# Designing an antibody Fv against a Hungatella VOC family protein

The target is a VOC family protein from Hungatella: MEFTPYIRFNGSCREAVEFYAKAFGAEQPKFLTFGESGENPAWPMPEEAKKLIMHTEITVKGKKLMFSDTFPGMPYEQGNHITIALMPEDEETARNIFRHLKEGGKAEMELSETAWSSCFGMVTDRYGIGWQINVLREH

The starting Fv, with heavy (HC) and light (LC) chains each numbered sequentially: VH: QVQLVQSGAEVKKPGSSVKVSCKVSGGTFSKRGINWVRQAPGQGLEWMGRIYAKVDWTNYAQKFQGRVTITADESTSTAYMELSSLRSEDTAVYYCARGTFMEALEIWGQGTMVTVSS VL: DIQMTQSPSSLSASVGDRVTITCQASQDIQSFLNWYQHKPGKAPNLLISDATSLQTGVPSRFSGSGSGTHFTFTISSLQPEDIATYYCQHGNFETPVTFGQGTKLEIK

Structure prediction before any mutation:
């Protein structure tokens, strides 16, 4: 059994994932749009829906993150009670990622040393996704 | 005209694996879901899994999780379904089918008979 | 997983009869239900997509209706070539595809 984050957006998926690929140093993602997956005559799409992302993913140090837009008319509600924890190898990587994610977003907790981490911080990015940056102390 | 052409019939021993191919010609391959559906003798249609090759995104039916692997080769427009640890109850006709949005399975391969017997 | 339950499991009717097959989903699937015809020795054939949409080349005697959890497939005037097993199916790009158990249709 493996857990993989699957993050939904309400129209901003392409821009958000391009932003994350840059922030994490991942390869440029491939996108599958709703328009590309084929027309459905019973449910014709408005033009703006055709460009929305049905599925995309990035791989960061062997770990997948998956993303999509929400199809128009389906429920979407953004909460703040779940965050994604990133555990970079070192403080330089942590600071670089935190700086990128903070651009246009909000540092909920700036990077600092704590009892459990040499470099810990929390940020809500410009797309409303919560991240935790945590460089674990070496044992 | 879009066609899905499958590999030929196979006879396998219990405990072995089978890999069935599905070549898509005359139309879109990587952007559509390529689905695998089987029918055992006297049984209904049973979905096994699907791949969206453009993004290498696979989904498997819970029953086959851990035994089925679906892959694709975009350069040949060919999808593959491999079923491992074969048992006699895996004797069936295996179909590939290309889906539309929301997985209406519009175009089907001719089927591949897989017989598992000692 | 969403379960699809068809009724009846088998049906015998005369040429010219109106035939009705129902499909019930274990949860609300909106209109994302498809109907197939499957004849022995042939691949399944998609007849109706998204509850009501006839596929190109499918005779107009075939129709579908319903939404939510209850769906109906109808042949308005049964023809001899309609001998087959009929399946409903729900699909979504995010979830597993599921088929009903099938309805075997025979001509008296």

All structures and outcomes here come from computational predictions assessed at the interface, not from measurements.

## HC CDR2 and LC CDR1

What happens when HC W57F puts a smaller aromatic ring in CDR2?

The mutation is predicted to boost binding and becomes the baseline, the design on which subsequent variants build. Both rings rest against target H55, so any benefit may arise elsewhere. LC F32 moves from target W43 to M74, LC D50 switches its hydrogen bond from target N40 to W43, and HC F101 loses contact with target F34.

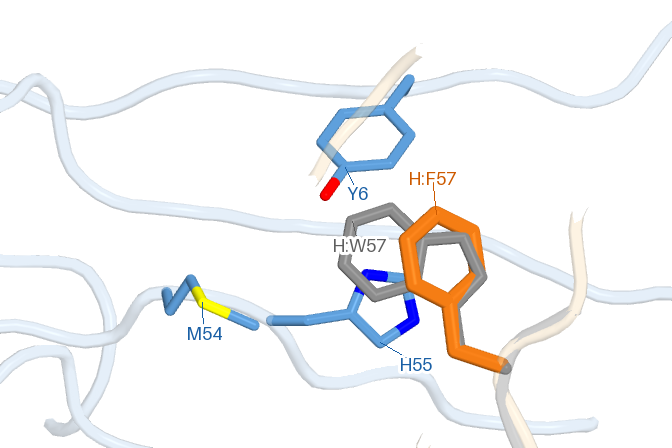
HC W57F near target Y6, M54 and H55, with the old side chain gray, the new one orange and target residues blue. Only one of the repeated predictions is pictured each time, with dashes for its possible hydrogen bonds; a bond that most other predictions lack is treated as absent in the text.

How does LC F32H, a more polar ring in CDR1, compare?

It ranks lower and is dropped. Phenylalanine lies against target M74, whereas histidine finds no steady partner. Losing that nonpolar contact may outweigh the new ones, between the HC K31 backbone and target S37 and between HC F101 and target F34.

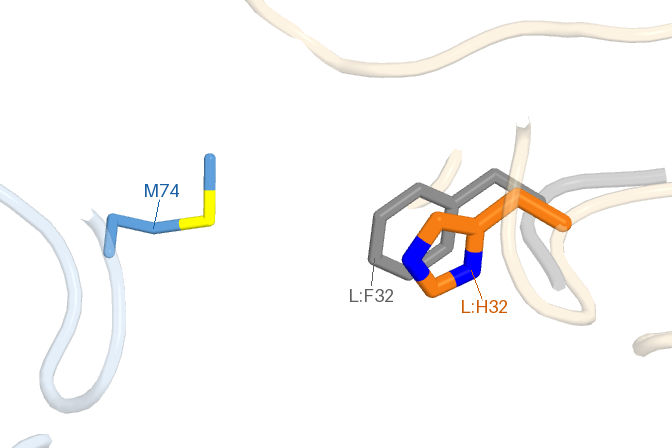
LC F32H beside target M74.

## Across the loops of both chains

What comes of pairing HC K31T in CDR1 with HC M102I in CDR3?

The variant ranks about level, so the baseline stays. Threonine still touches target L32 and E36, but replaces the salt bridge to E36 with a hydrogen bond to its backbone. Isoleucine gains contact with target N40, while LC F32 leaves target M74. The gains and losses may cancel.

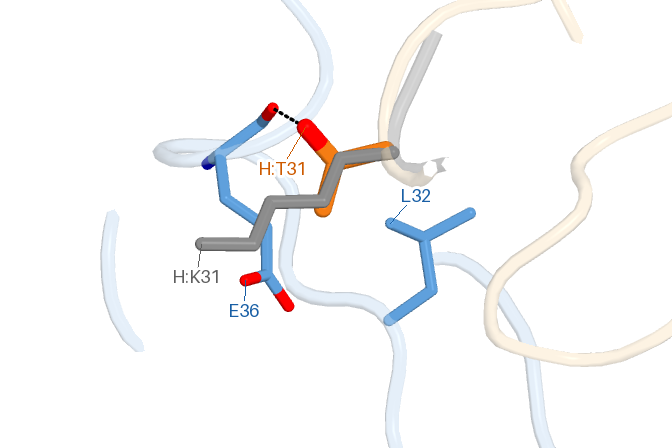
HC K31T beside target L32 and E36.

How do HC K54H and F57Q in CDR2 fare alongside LC F93Y in CDR3?

They come out far behind in the prediction, with no reliable placement on the target. In the baseline, HC K54 bonds to target E36 and the F31 backbone, HC F57 meets target H55, and LC F93 covers target F34 and M54. Losing the lysine's salt bridge is one plausible cost, but the three effects cannot be separated.

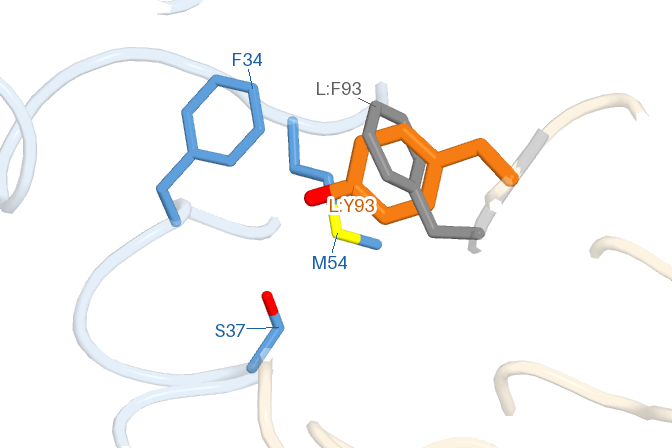
LC F93Y, overlaid on the baseline pose, near target F34, S37 and M54.

What if HC F101N in CDR3 and LC F32L in CDR1 replace two aromatic rings?

The variant ranks far lower, and its binding position is uncertain. Baseline HC F101 nestles against target W43, M45 and F71, a hydrophobic group that small, polar asparagine probably suits poorly. Changing LC F32, the partner of target M74, may also contribute.

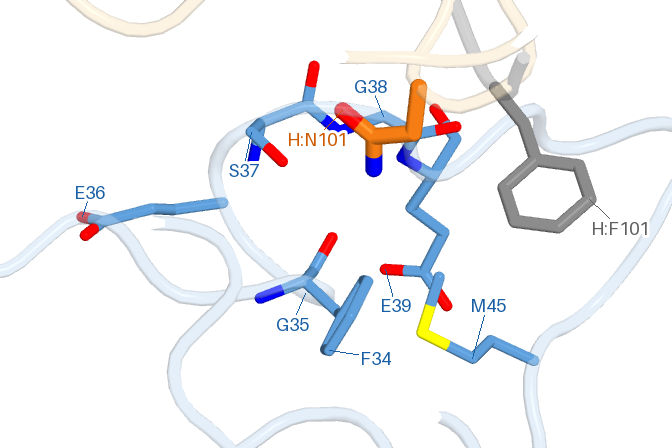
HC F101N, overlaid on the baseline pose, near target F34 through E39 and M45.

Where does the combination of HC Y52N and LC D50E, both in CDR2 loops, with LC F93M rank?

It ranks far below the baseline and yields no dependable complex. The original HC Y52 touches target L32 and M54, LC F93 touches target F34 and M54, and LC D50 hydrogen-bonds to target W43. Removing two rings around the same methionine may leave that nonpolar patch poorly covered.

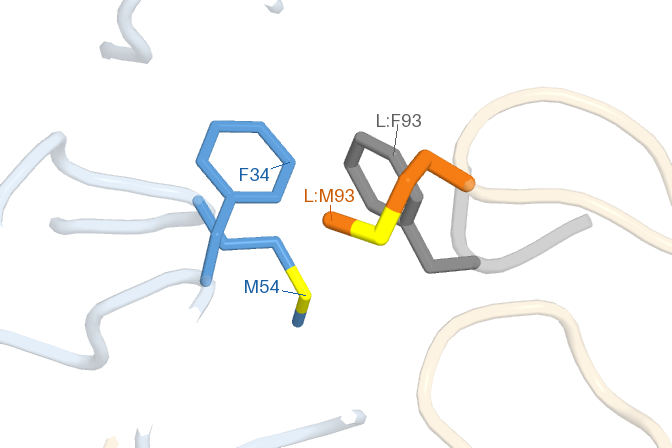
LC F93M, overlaid on the baseline pose, beside target F34 and M54.

What is the joint effect of HC K31R, K54H and F57L with LC F32L?

They are predicted to diminish binding sharply, leaving the new contacts unresolved. Both baseline lysines form salt bridges with target E36. Arginine retains the charge, but histidine is mostly neutral, and the leucines replace rings facing target H55 and M74. HC K54H appears in a second poor combination, though never alone.

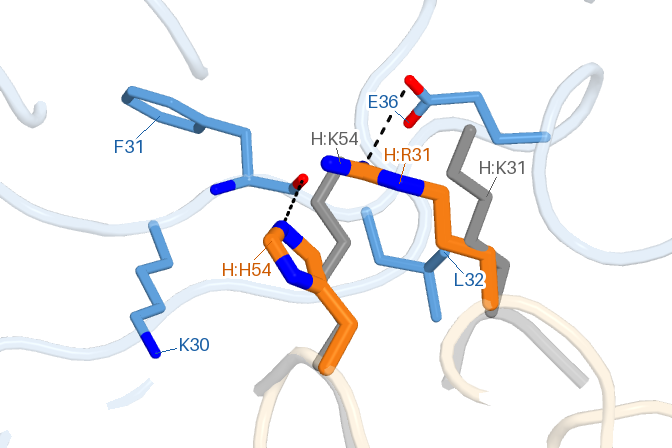
HC K31R and K54H near target K30, F31, L32 and E36.

## The CDR3 loops and their neighbors

How does the design respond to HC T100N, HC A104I and LC F93K, all in CDR3 loops?

It comes out ahead in the prediction, and all three mutations join the baseline. LC K93 preserves contact with target F34 and M54 while adding hydrogen bonds to target Y6, S68 and the M54 backbone. Lysine may suit this site because its hydrocarbon stem can pack while its tip reaches polar groups.

HC I104 reaches target W43, where alanine has no steady contact. HC N100 keeps a bond to the target G38 backbone but gives up threonine's contacts with E39 and N40. HC R32 and F101 also gain bonds to the target backbone. No single mutation can take the credit.

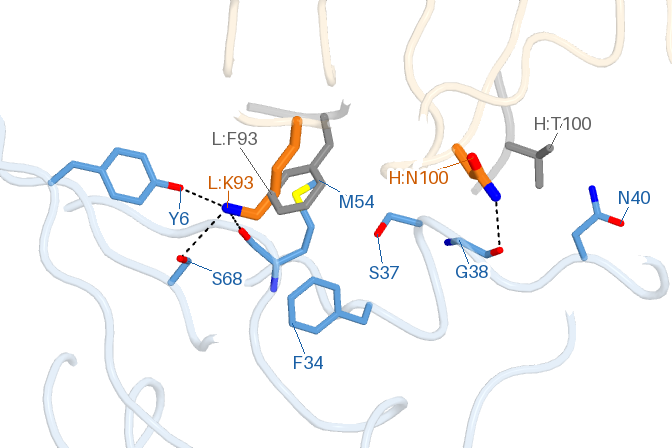
LC F93K and HC T100N near target Y6, F34, G38, N40, M54 and S68.

Does removing a CDR2 charge with LC D50N matter?

The ranking is essentially unchanged, and aspartate stays. Asparagine remains against target W43 without the hydrogen bond, and bonds from the HC to the backbone of target S37 and E39 also disappear. Neither the charge nor these bonds seem decisive here.

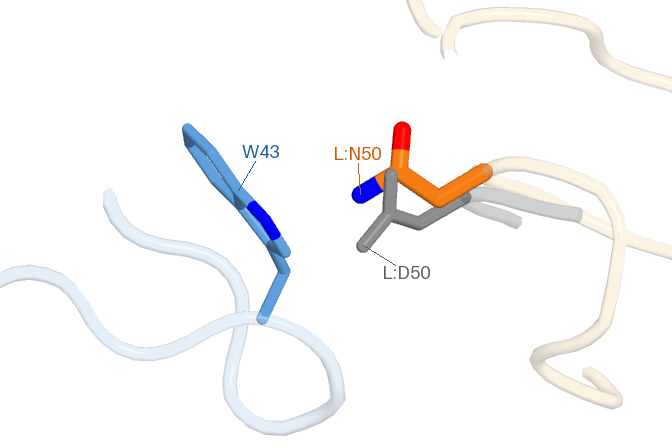
LC D50N beside target W43.

What follows from HC F57M together with the CDR3 mutations HC F101K and E106S?

The variant falls far behind in the prediction and has no trustworthy bound arrangement. Baseline HC F101 now contacts target F34, G38, W43, M45, M54 and F71, so lysine would bring a charge into largely nonpolar surroundings. That is a likely penalty, although the variant also alters HC F57, against target Y6 and H55, and HC E106, hydrogen-bonded to target N40.

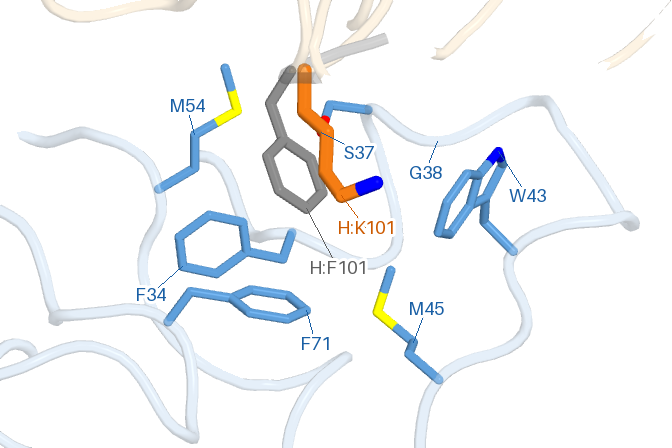
HC F101K among target F34, W43, M45, M54 and F71.

## CDR1, CDR2 and the adjoining framework

How do the CDR2 mutations HC V55N and LC S53R fare?

They rank far lower and are discarded. Valine fits against target K30, L32 and H55, which asparagine only grazes. LC position 53 merely brushes the area around target A42 with either side chain. The loss of valine's nonpolar packing seems the likelier cause.

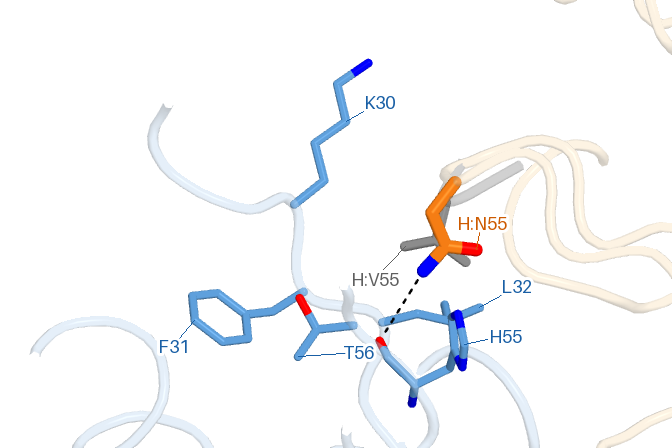
HC V55N near target K30, L32 and H55.

What happens when HC K31T returns, now with the framework mutation LC S49P?

The pair is predicted to boost binding and is carried forward. Threonine again exchanges the salt bridge with target E36 for a bond to its backbone. Proline lightly brushes target A42, whereas serine has no steady partner. These modest changes do not clearly explain the gain.

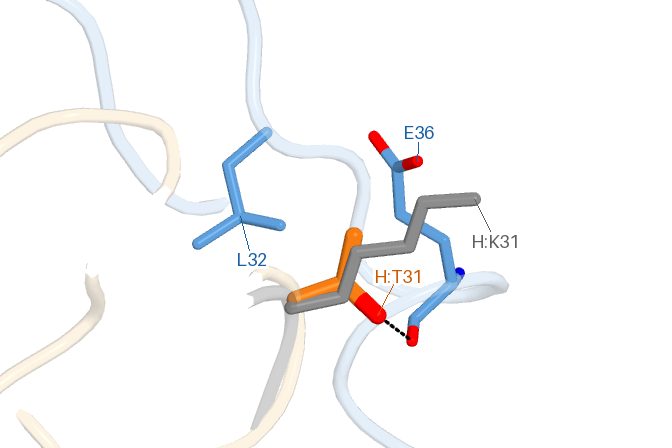
HC K31T beside target L32 and E36.

## Around target W43 and H55

What does an aromatic ring do in CDR3, through HC M102Y?

It comes out behind in the prediction, so methionine stays. Tyrosine keeps the contact that methionine now makes with target W43 and adds N40, but neighboring HC F101 loses target G38 and W43. The bulky ring may compete with its neighbor for space.

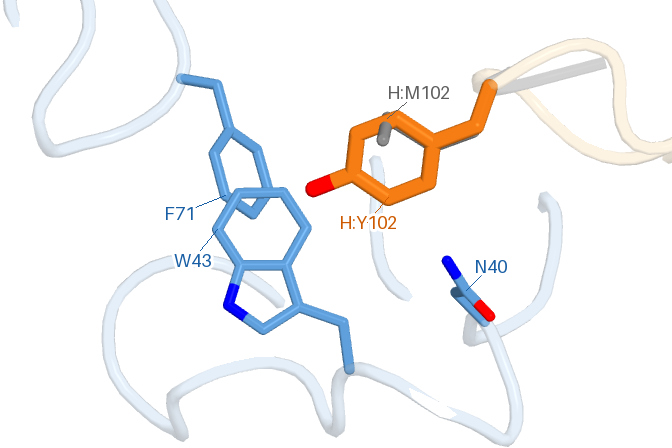
HC M102Y near target N40, W43 and F71.

How does LC F32H fare on the present baseline?

This time it ranks about the same and is not adopted. Contact with target M74 is lost again, but histidine now settles against W43, while HC contacts shift around target S37 to E39. Having a replacement partner may explain why the earlier penalty disappears.

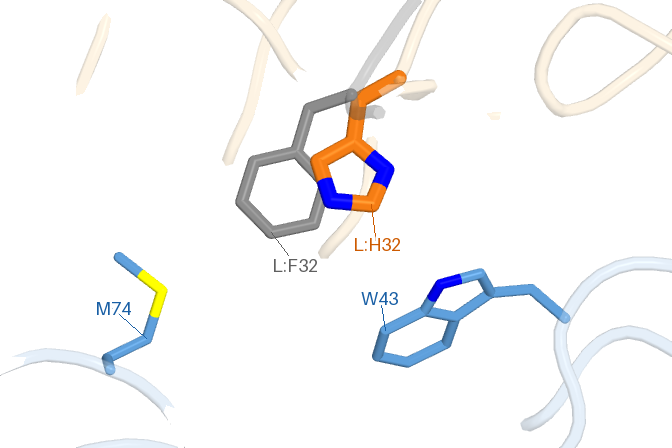
LC F32H with target W43 and M74.

What if HC K54N and LC D50Y each remove a CDR2 charge?

The pair is predicted to diminish binding and is left out. Tyrosine preserves both packing and hydrogen bonding with target W43. Asparagine touches target L32 but loses lysine's salt bridge to E36 and bond to the F31 backbone. This suggests that HC K54 matters, consistent with both variants containing K54H.

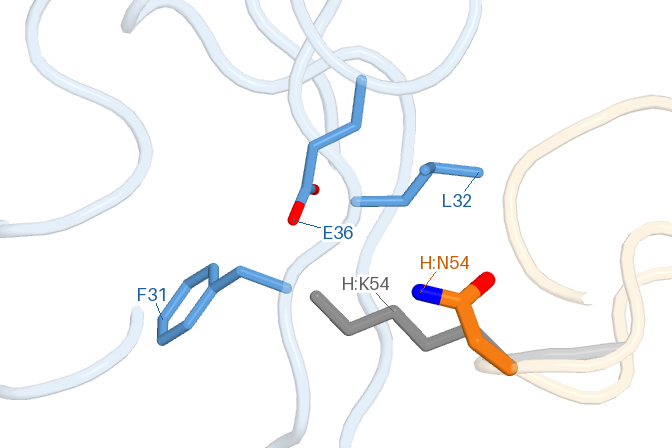
HC K54N near target F31, L32 and E36.

What does restoring the original tryptophan with HC F57W do?

The prediction holds about steady, and the baseline is retained. The larger ring extends from target H55 to Y6 and M54, and the LC gains packing on target A42 and W43. However, hydrogen bonds from HC F101 to target S37 and from LC D50 to target W43 vanish, perhaps offsetting the added contact.

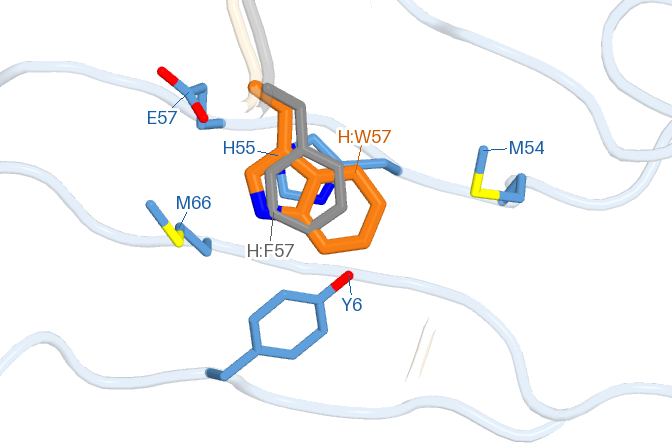
HC F57W near target Y6, M54 and H55.

How does HC T28S in CDR1 combine with HC F57W, HC M102I and LC F32H?

The variant ranks higher and becomes the baseline. HC W57 adds target M54 to its H55 contact, HC I102 maintains contact with target W43, and LC H32 moves from target M74 to W43. HC position 28 has no steady contact before or after. HC F101 and LC P49 gain packing, while HC T31 and LC D50 lose hydrogen bonds.

Three of these mutations appear earlier in variants that rank level. They may cooperate here, but an indirect effect of HC T28S cannot be excluded.

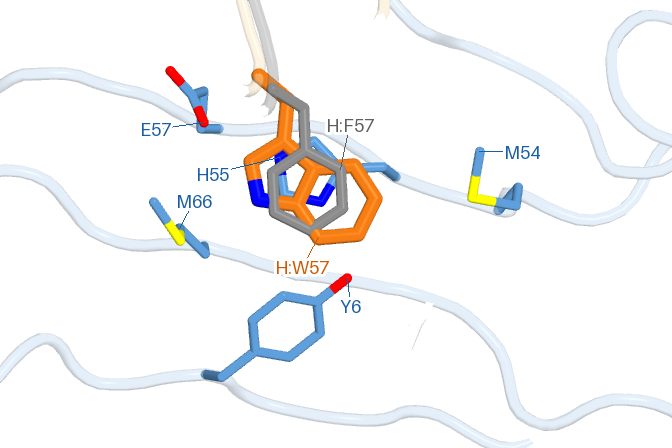
HC F57W near target Y6, M54, H55, E57 and M66.

## The whole interface

This last variant is the best overall and comes out far ahead of the start in the prediction. It carries HC T28S, K31T, T100N, M102I and A104I with LC F32H, S49P and F93K, while HC position 57 is tryptophan again.

Its sequence is: VH: QVQLVQSGAEVKKPGSSVKVSCKVSGGSFSTRGINWVRQAPGQGLEWMGRIYAKVDWTNYAQKFQGRVTITADESTSTAYMELSSLRSEDTAVYYCARGNFIEILEIWGQGTMVTVSS VL: DIQMTQSPSSLSASVGDRVTITCQASQDIQSHLNWYQHKPGKAPNLLIPDATSLQTGVPSRFSGSGSGTHFTFTISSLQPEDIATYYCQHGNKETPVTFGQGTKLEIK

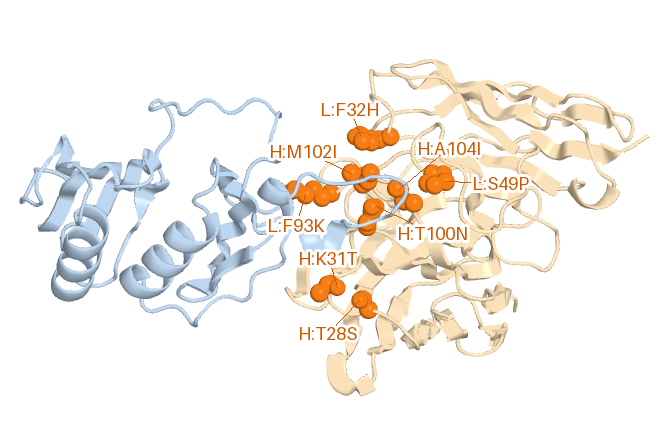
The final complex, with the target pale blue, the binder pale orange and side chains that differ from the start as orange spheres.

The predictions favor a hydrophobic aromatic residue at HC 101, set among target F34, W43, M45, M54 and F71. They also favor aromatic or nonpolar cover for target L32, M54 and H55, supplied by HC Y52, V55 and either phenylalanine or tryptophan at 57.

Around that core, the favored polar contacts join positively charged HC K54 to target E36, LC K93 to target Y6 and the M54 backbone, and HC R32 and N100 to the target backbone from E36 to E39. Target W43 accepts methionine or isoleucine at HC 102, and histidine at LC 32 appears acceptable when it reaches that ring. The charges of HC K31 and LC D50 seem dispensable.

The predictions disfavor tyrosine at HC 102. They also argue against polar replacements for HC F101 or V55 and against losing HC Y52 or K54, although those cautions rest on variants with several mutations at once.